# Fitting a nanobody to a BON domain protein

The target is a BON domain-containing protein from Roseateles, possibly just one domain of it: MPAPSDADLAYMAQAALTWNPSLPPGGVRARVEAGWLTLSGEVRWHCQRQDAVNCVRHLPGIAGVNNCITVQPSATHAPFRGAT

The binder is a nanobody (VHH) that starts as: DVQLVESGGGLVQAGGSLRLSCAASGFTFSDYVMYWGRQAPGKGREWVSGISRDGSLTAYASSVKGRFTISRDNAKNTLYLQMNNLKPEDTALYYCARPRSQEYDPRPPYYWGQGTQVTVSS

In silico complex, binder last:
């Protein structure tokens, strides 16, 4: 059977990511090169980073997944306003 | 003009089956990945399934996997969704969708039909 093209695989992965209610809208993007799926973007929680991998890792024809998603720091302090 | 016309929806009891069709025109159907999506009242749009240009790659949302089957007939310019073991939570407007271009574009699908209503009673 012919292997799926990289473009077809990217479209399937991106659809699964874009419409996944657990992920921030537009926060995760997929790219595919030679069957290798690279996920990129930003999420707020580590569980979202894992959810993104889980929803795409079983797609037929994937050689592997590079998870380049970043998670926002949990201990970010807002600058003091009006103190400066 | 790109046109997508869905049909085959209706009222069905839980556990039943329906087959949806999407007739495509105004573009070379076999050049495009195609999707099914749905929207329940008061909810956002939900991706349901996708199929590659030649039909060799299919993917499903976890909520429908094992119950729904996407297929296409490129000779007839038609996309299908076989829905089995339907549940009340499957009640929605179902629409087919086409991506913006035949080359990969990460933006959401740009073209969709008016949809066909599926209502599942308990």
């Amino acid at each position: 059977m012919p292997a799926p093209s990289d473009a077809d695989l990217a479209y399937m992965a991106q659809a699964a990511l874009t419409w996944n209610p657990s992920l921030p809208p537009g926060g995760v993007r997929a790219r595919v090169e030679a069957g290798w799926l690279t996920l990129s973007g930003e999420v707020r929680w580590h569980c979202q980073r894992q959810d993104a991998v889980n929803c795409v890792r079983h797609l037929p024809g994937i050689a592997g997944v590079n998870n380049c998603i970043t998670v926002q720091p949990s201990a970010t302090h807002a600058p003091f306003r009006g103190a400066t | 003009d790109v046109q997508l016309v869905e049909s085959g929806g209706g009222l069905v009891q839980a556990g039943g089956s329906l087959r949806l069709s999407c007739a495509a025109s105004g573009f070379t159907f076999s050049d495009y990945v195609m999707y099914w999506g749905r929207q329940a009242p008061g909810k956002g749009r939900e991706w349901v399934s996708g199929i590659s240009r030649d039909g060799s790659l299919t993917a499903y949302a976890s909520s429908v996997k094992g119950r729904f089957t996407i297929s296409r007939d490129n000779a007839k310019n038609t996309l299908y969704l076989q829905m089995n073991n339907l549940k009340p939570e499957d009640t929605a407007l179902y629409y087919c969708a086409r991506p913006r271009s035949q080359e990969y574009d990460p933006r959401p699908p740009y073209y969709w039909g008016q949809g066909t209503q599926v209502t599942v009673s308990s």

The site spans a target helix that presents D8, L9, A10, Y11, M12, Q14, A15, A16 and T18. Around it lie the target's strand residues R29 and A30 and loop residues including P2, P4, W19, L59 and P60.

All structures here, and every rise or fall in binding, are computed predictions that no experiment has checked. Numbering runs sequentially along each chain and follows no antibody scheme. Each trial changes the best nanobody so far, called the reference, and is compared with it.

## The binding loops: CDR1, CDR2 and CDR3

What happens with V33K in CDR1 and Y104V in CDR3? The starting design cannot be placed reliably on the target, so neither old residue has known contacts. Computed binding goes down. The variant's placement is also uncertain, leaving no structural explanation.

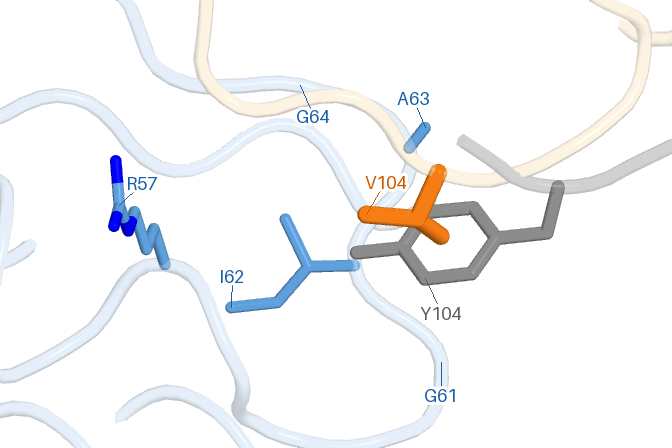
Y104V near target R57, G61, I62, A63 and G64, with the old binder laid onto the new pose, the old side chain gray, the new one orange and target residues blue. Only one of the repeated predictions is pictured each time, with dashes for its possible hydrogen bonds; the text counts only contacts that most of the models share.

How about F29L in CDR1 with D54S in CDR2, again with no contacts to go on? Computed binding goes up sharply, and this becomes the reference. The nanobody now has a defined pose, in which L29 makes no lasting contact and S54 grazes target P2. Removing a negative charge near target D8 may help, or leucine may reshape CDR1, but their effects cannot be separated.

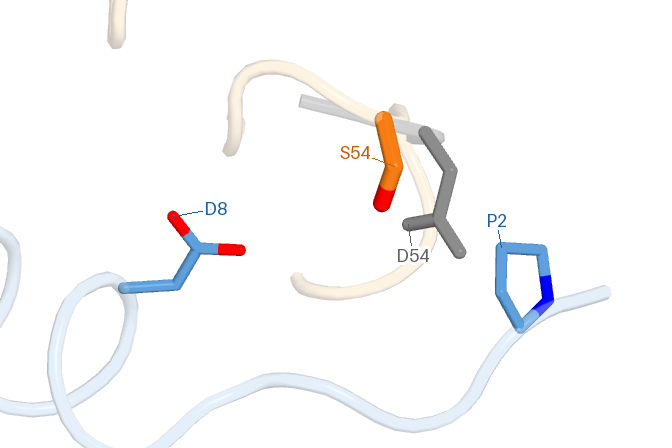
D54S beside target P2 and D8.

## CDR3 along the helix

What does P108G do to a CDR3 position that rests against target T18? It sends computed binding up, and the reference takes on the glycine. G108 only brushes target Y11 and Q14, but binder V33, Y35 and R45 gain contacts with target D8, Y11 and W19, respectively. A more flexible backbone may let the whole nanobody settle differently.

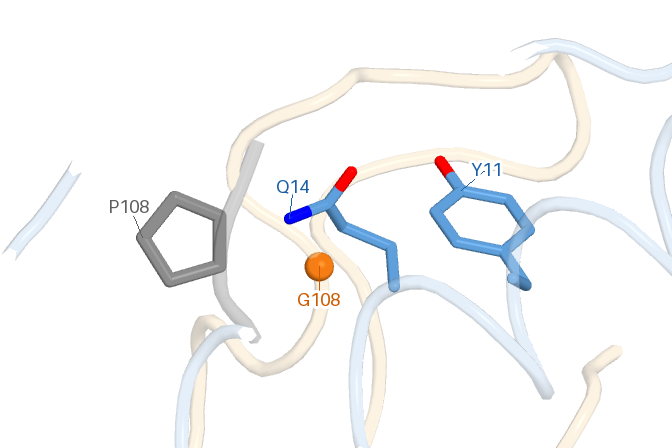
P108G near target Y11 and Q14, with the old binder laid onto the new pose.

What follows from S101K with Y104N? The backbone of S101 hydrogen-bonds to target Y11, while Y104 lies against target A7, A10, Y11 and Q14 and hydrogen-bonds to Q14 and the A30 backbone. Computed binding goes down steeply. Neither new residue holds a contact, and binder E103 and D105 lose their backbone bonds to target Y11. The loop seems to lose its fit around that ring, though either change could be responsible.

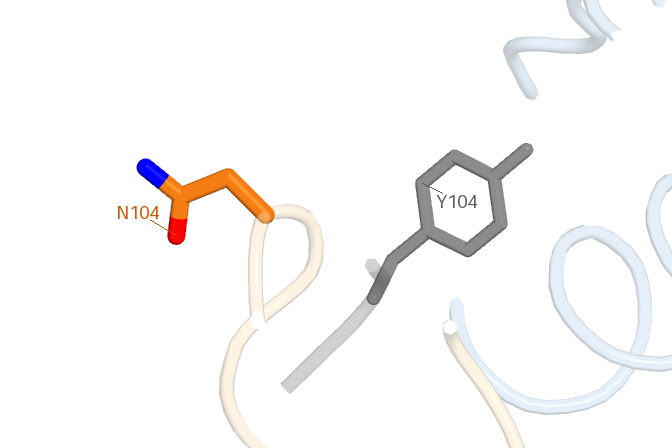
Y104N, with the old binder laid onto the new pose and no target residue near enough to draw.

How does G108M fare, given that the glycine only skims target Y11 and Q14? Here computed binding goes down. Methionine finds no stable partner, and binder R45 and D105 lose hold of target W19 and Y11, respectively. Since glycine beats both proline and methionine, small size or backbone freedom probably matters here.

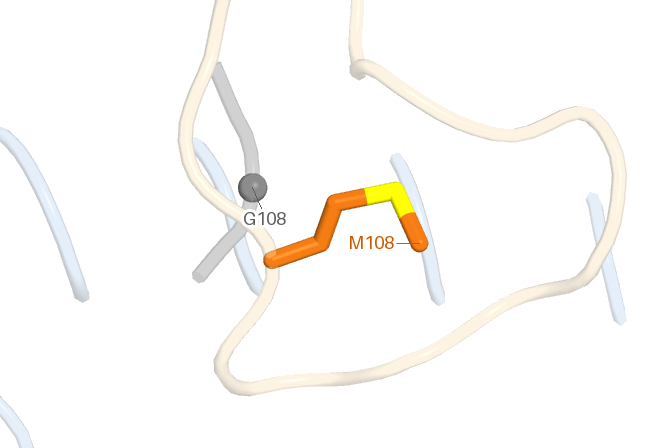
G108M, with the old binder laid onto the new pose and no target residue in range.

What about P99G together with R107F? P99 sits against target Y11, and R107 lightly touches target Q14 and T18. Computed binding goes far down, and the nanobody can no longer be placed with confidence. Losing a proline that braces CDR3 is one possible cause, but the new phenylalanine could also be at fault.

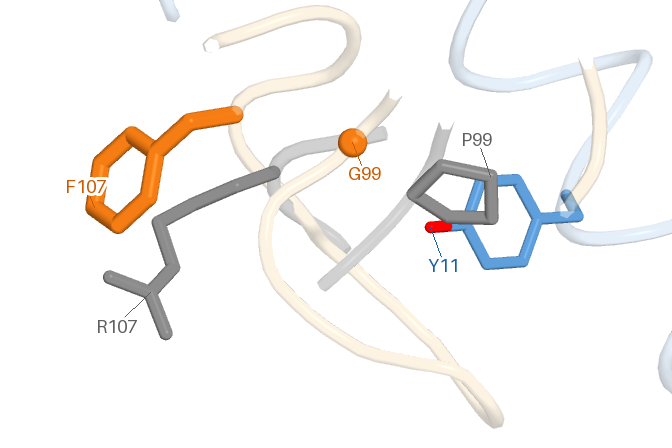
R107F and P99G with target Y11.

Does Q102T matter, when the glutamine only grazes target A7 and Y11? Computed binding goes down by a wide margin. T102 still brushes target Y11, but binder Y35 and D105 stop packing against that ring. Threonine branches close to the backbone and may bend the loop, although its own contacts do not explain so large an effect.

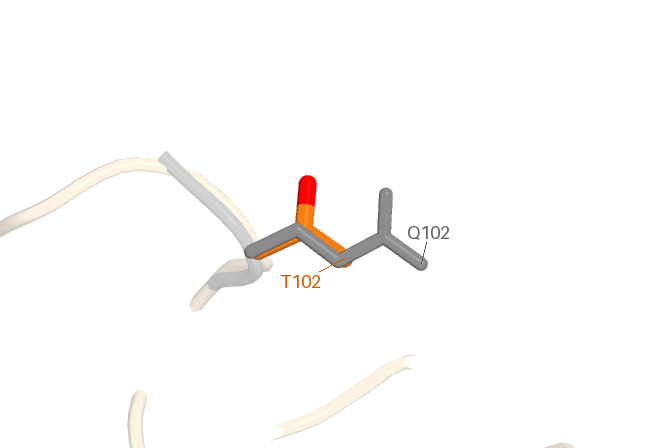
Q102T, with no target residue close enough to draw.

## The hydrophobic surface around target M12 and W19

What comes of L57F in CDR2, where leucine nestles against target P4, M12 and P60? Computed binding goes up, and F57 joins the reference. The ring keeps those partners and also reaches target D8 and L9, while binder W47 and A59 close onto target M12. A larger flat side chain probably covers this mostly nonpolar patch more fully.

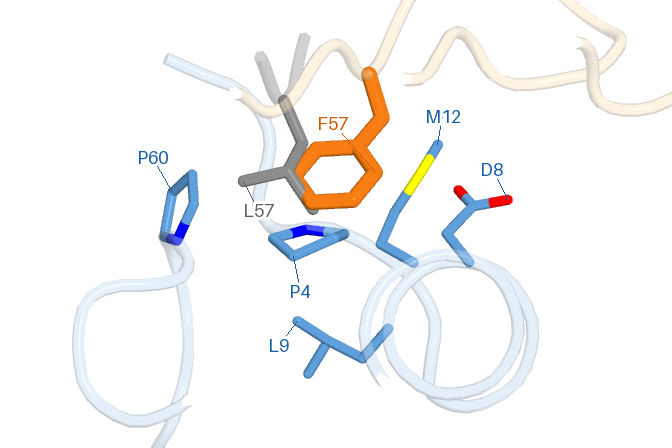
L57F among target P4, D8, L9, M12 and P60.

And if F57G is paired with P109V? F57 covers the patch just described, and P109 in CDR3 lies on target A15, T18 and W19. The pair takes computed binding down sharply. G57 only skims target P4, M12 and P60, and V109 makes no lasting contact. Both hydrophobic patches lose cover, so both changes plausibly contribute.

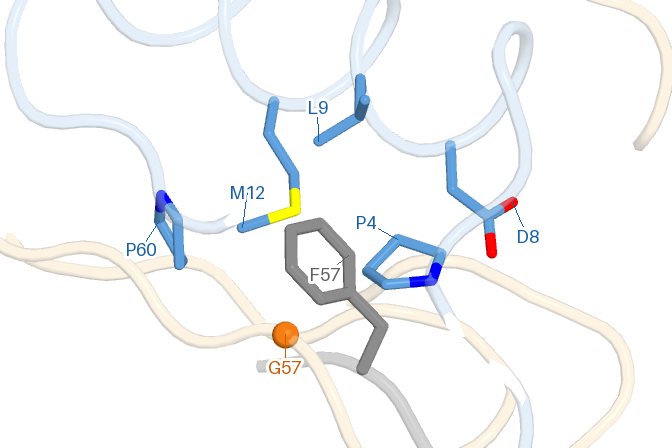
F57G among target P4, D8, L9, M12 and P60.

What does A97W do at the base of CDR3, where alanine touches target W19? Computed binding goes a long way down. The tryptophan still meets target W19, but binder W47 leaves target M12, and binder P106 loses its bond to target Q14 and its contact with target R29. A space suited to a methyl group probably cannot take an indole without disturbing the interface.

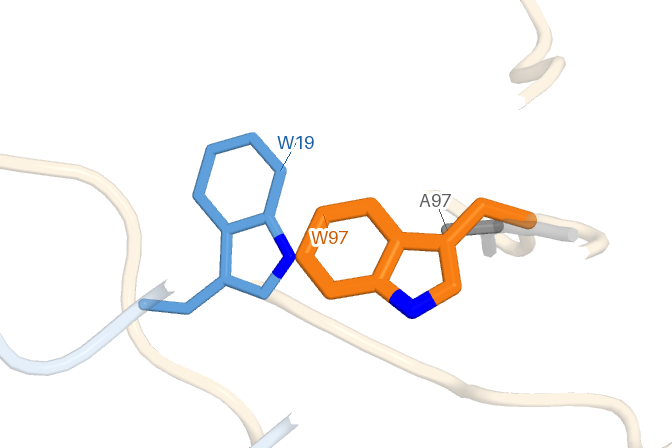
A97W beside target W19.

## The strand edge and the face around target Y11

How do P106D and P109G fare together? P106 touches target R29 and hydrogen-bonds through its backbone to target Q14, while P109 covers target A15, T18 and W19. Computed binding goes down. D106 stays against target R29 and forms a salt bridge with target R31, but G109 holds no contact, and binder R45 leaves target W19. The lost packing may outweigh the new charge pair.

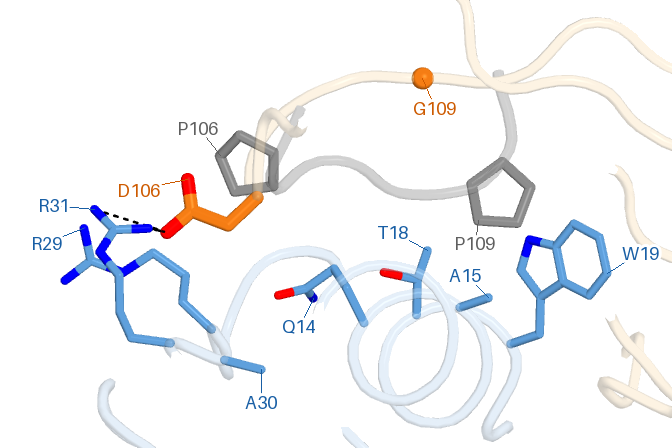
P106D and P109G with target Q14, A15, T18, W19, R29, A30 and R31.

What about G50F in CDR2 with P106N? G50 scarcely reaches target M12, and P106 meets target Q14 and R29 as before. With this pair computed binding goes up, and both changes enter the reference. F50 lies against target D8, Y11 and M12, whereas N106 only brushes target Q14, R29 and A30. Binder S101 gains a backbone bond to target Y11, and binder Y104 settles on target A30. The ring may fill a gap, or removing proline may relax CDR3.

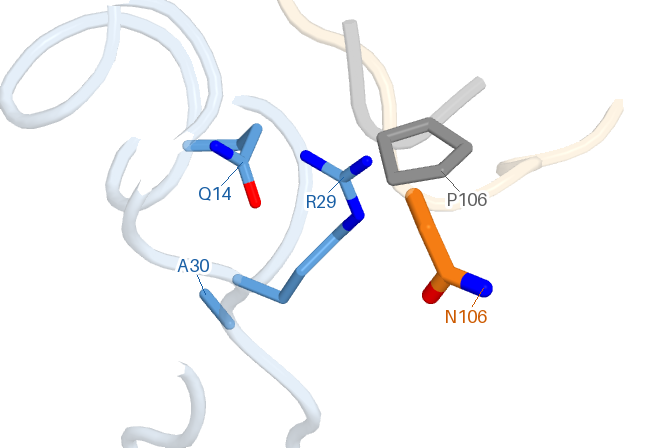
P106N near target Q14, R29 and A30.

What is the effect of Y104I? The tyrosine contacts target A10, Y11, Q14 and A30, with hydrogen bonds to Y11, Q14 and the A30 backbone. Computed binding stays about level, even though isoleucine merely grazes target Y11. The contacts do not explain this tolerance, a reminder that a well-connected residue can still be replaceable.

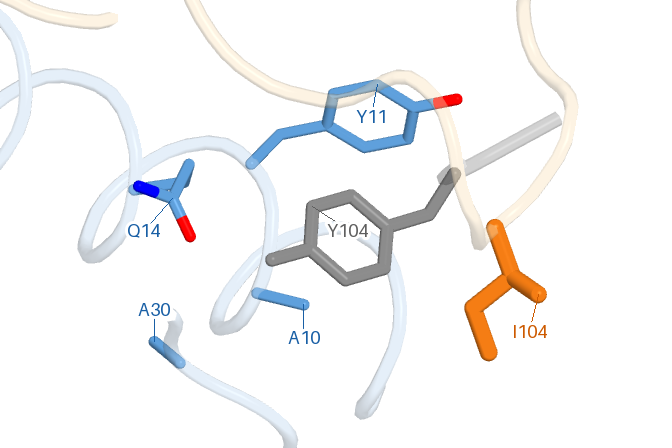
Y104I with target A10, Y11, Q14 and A30.

Where do S56F and P99F lead? S56 in CDR2 rests on target P2, and P99 on target Y11. Computed binding goes down heavily, and no reliable pose remains. Both variants that replace P99 end this way, which suggests that the proline shapes CDR3, although each carries a second change.

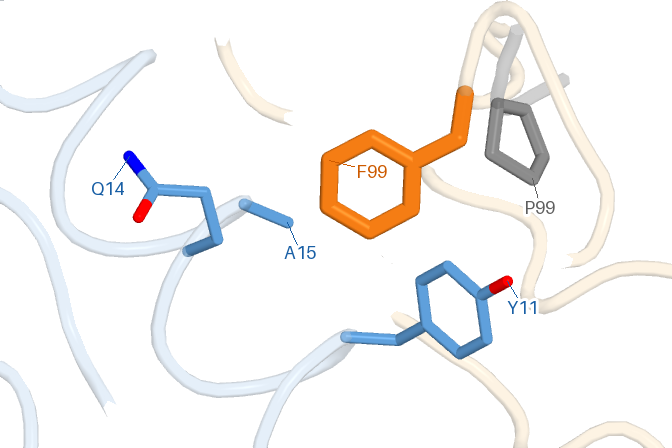
P99F with target Y11, Q14 and A15.

What happens with F50G alone, which removes the ring lying on target D8, Y11 and M12? Computed binding hardly moves, so the reference keeps F50. Glycine just brushes target M12, but neighbors may compensate: binder W47 returns to target M12, F57 to target D8, and Y35 to the backbone of target Y11. This points to P106N as the likelier source of the earlier pair's gain.

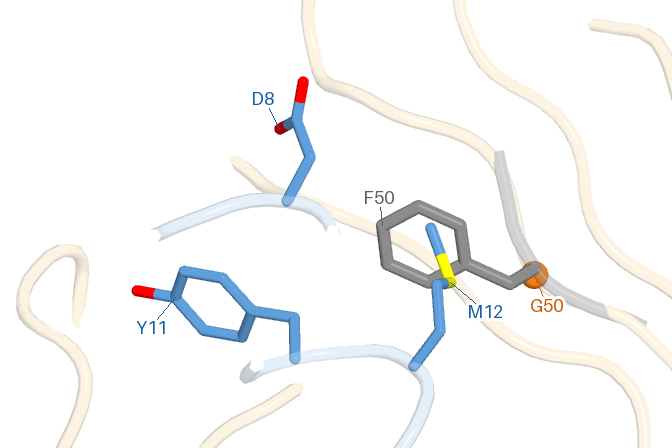
F50G with target D8, Y11 and M12.

How does the design respond to E103L with Y104N? The E103 backbone bonds to target Y11, and Y104 spans target A10, Y11, Q14 and A30. Computed binding is essentially unchanged. L103 grazes target Y11, N104 has no stable partner, and binder Y35 gains a bond to the target's Y11 backbone. The tyrosine again looks dispensable, which casts suspicion on S101K in the earlier pairing with Y104N, though the surrounding sequence differs.

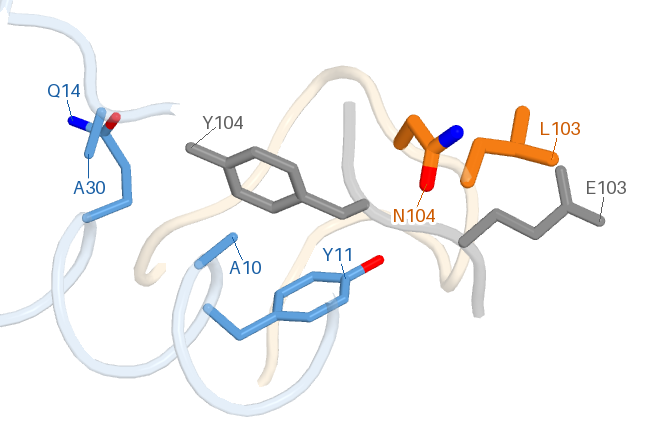
Y104N and E103L with target A10, Y11, Q14 and A30.

What if F50G comes with F57L? F50 touches target D8, Y11 and M12, and F57 touches target P4, L9, M12 and P60. This time computed binding goes down. G50 only skims target M12, while L57 meets target P4, D8, M12 and P60 but misses L9. Because F50G alone makes little difference, the smaller side chain at 57 is the likely cause.

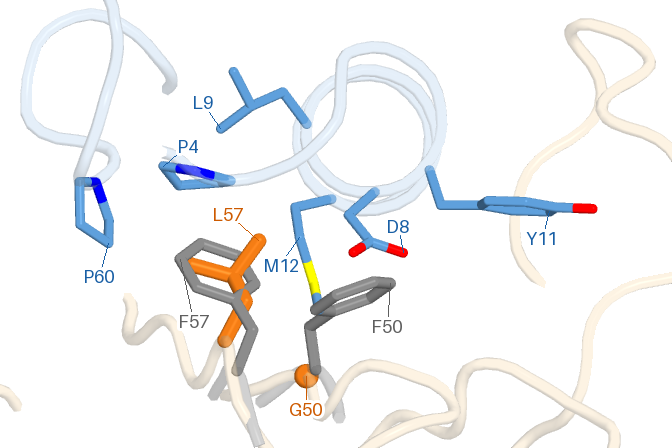
F57L and F50G with target P4, D8, L9, Y11, M12 and P60.

And F50G with N106D? F50 covers target D8, Y11 and M12, and N106 lightly meets target Q14, R29 and A30. Computed binding holds roughly steady, and the reference stands. G50 grazes target M12, with binder V33 and W47 now packing there, and D106 rests on target R29. This variant differs from the one carrying P106D and P109G only in keeping P109, so that earlier drop probably comes from P109G.

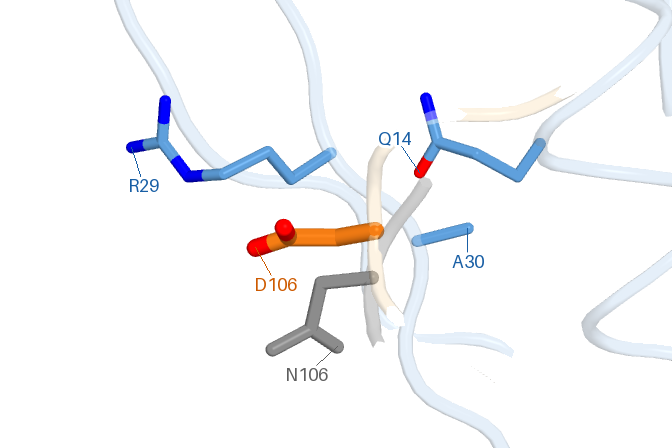
N106D near target Q14, R29 and A30.

## The whole interface

The best design is the reference formed by G50F and P106N, which also carries F29L, D54S, L57F and P108G. Its computed binding is far above that of the start, and its interface is predicted with confidence.

Its sequence is: DVQLVESGGGLVQAGGSLRLSCAASGFTLSDYVMYWGRQAPGKGREWVSFISRSGSFTAYASSVKGRFTISRDNAKNTLYLQMNNLKPEDTALYYCARPRSQEYDNRGPYYWGQGTQVTVSS

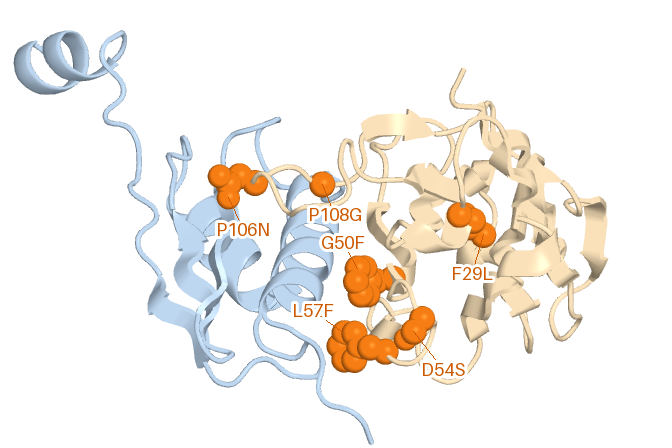
The whole complex, with the target pale blue, the binder pale orange and side chains that differ from the start as orange spheres.

The predictions favor a binder that covers the helix's nonpolar face and the loops beside it. At binder position 57, phenylalanine suits the patch of target P4, L9, M12 and P60 better than leucine does. Around target W19, they favor proline at binder position 109 and a small alanine at 97, alongside framework residues R45, W47 and W112.

Target Y11 is held by binder V33, Y35 and P99 and by backbone hydrogen bonds from binder positions 101 to 104, so CDR3's shape appears central. The predictions favor Q102, glycine at 108, asparagine or aspartate at 106 and, less certainly, keeping P99 and S101. L29 and S54 are supported only as a pair, while positions 50, 103 and 104 can tolerate the alternatives tried in the best design.

The changes to avoid, by these predictions, are bulk at 97, threonine at 102, proline or methionine at 108, and any that strip away the packing at 57 or 109.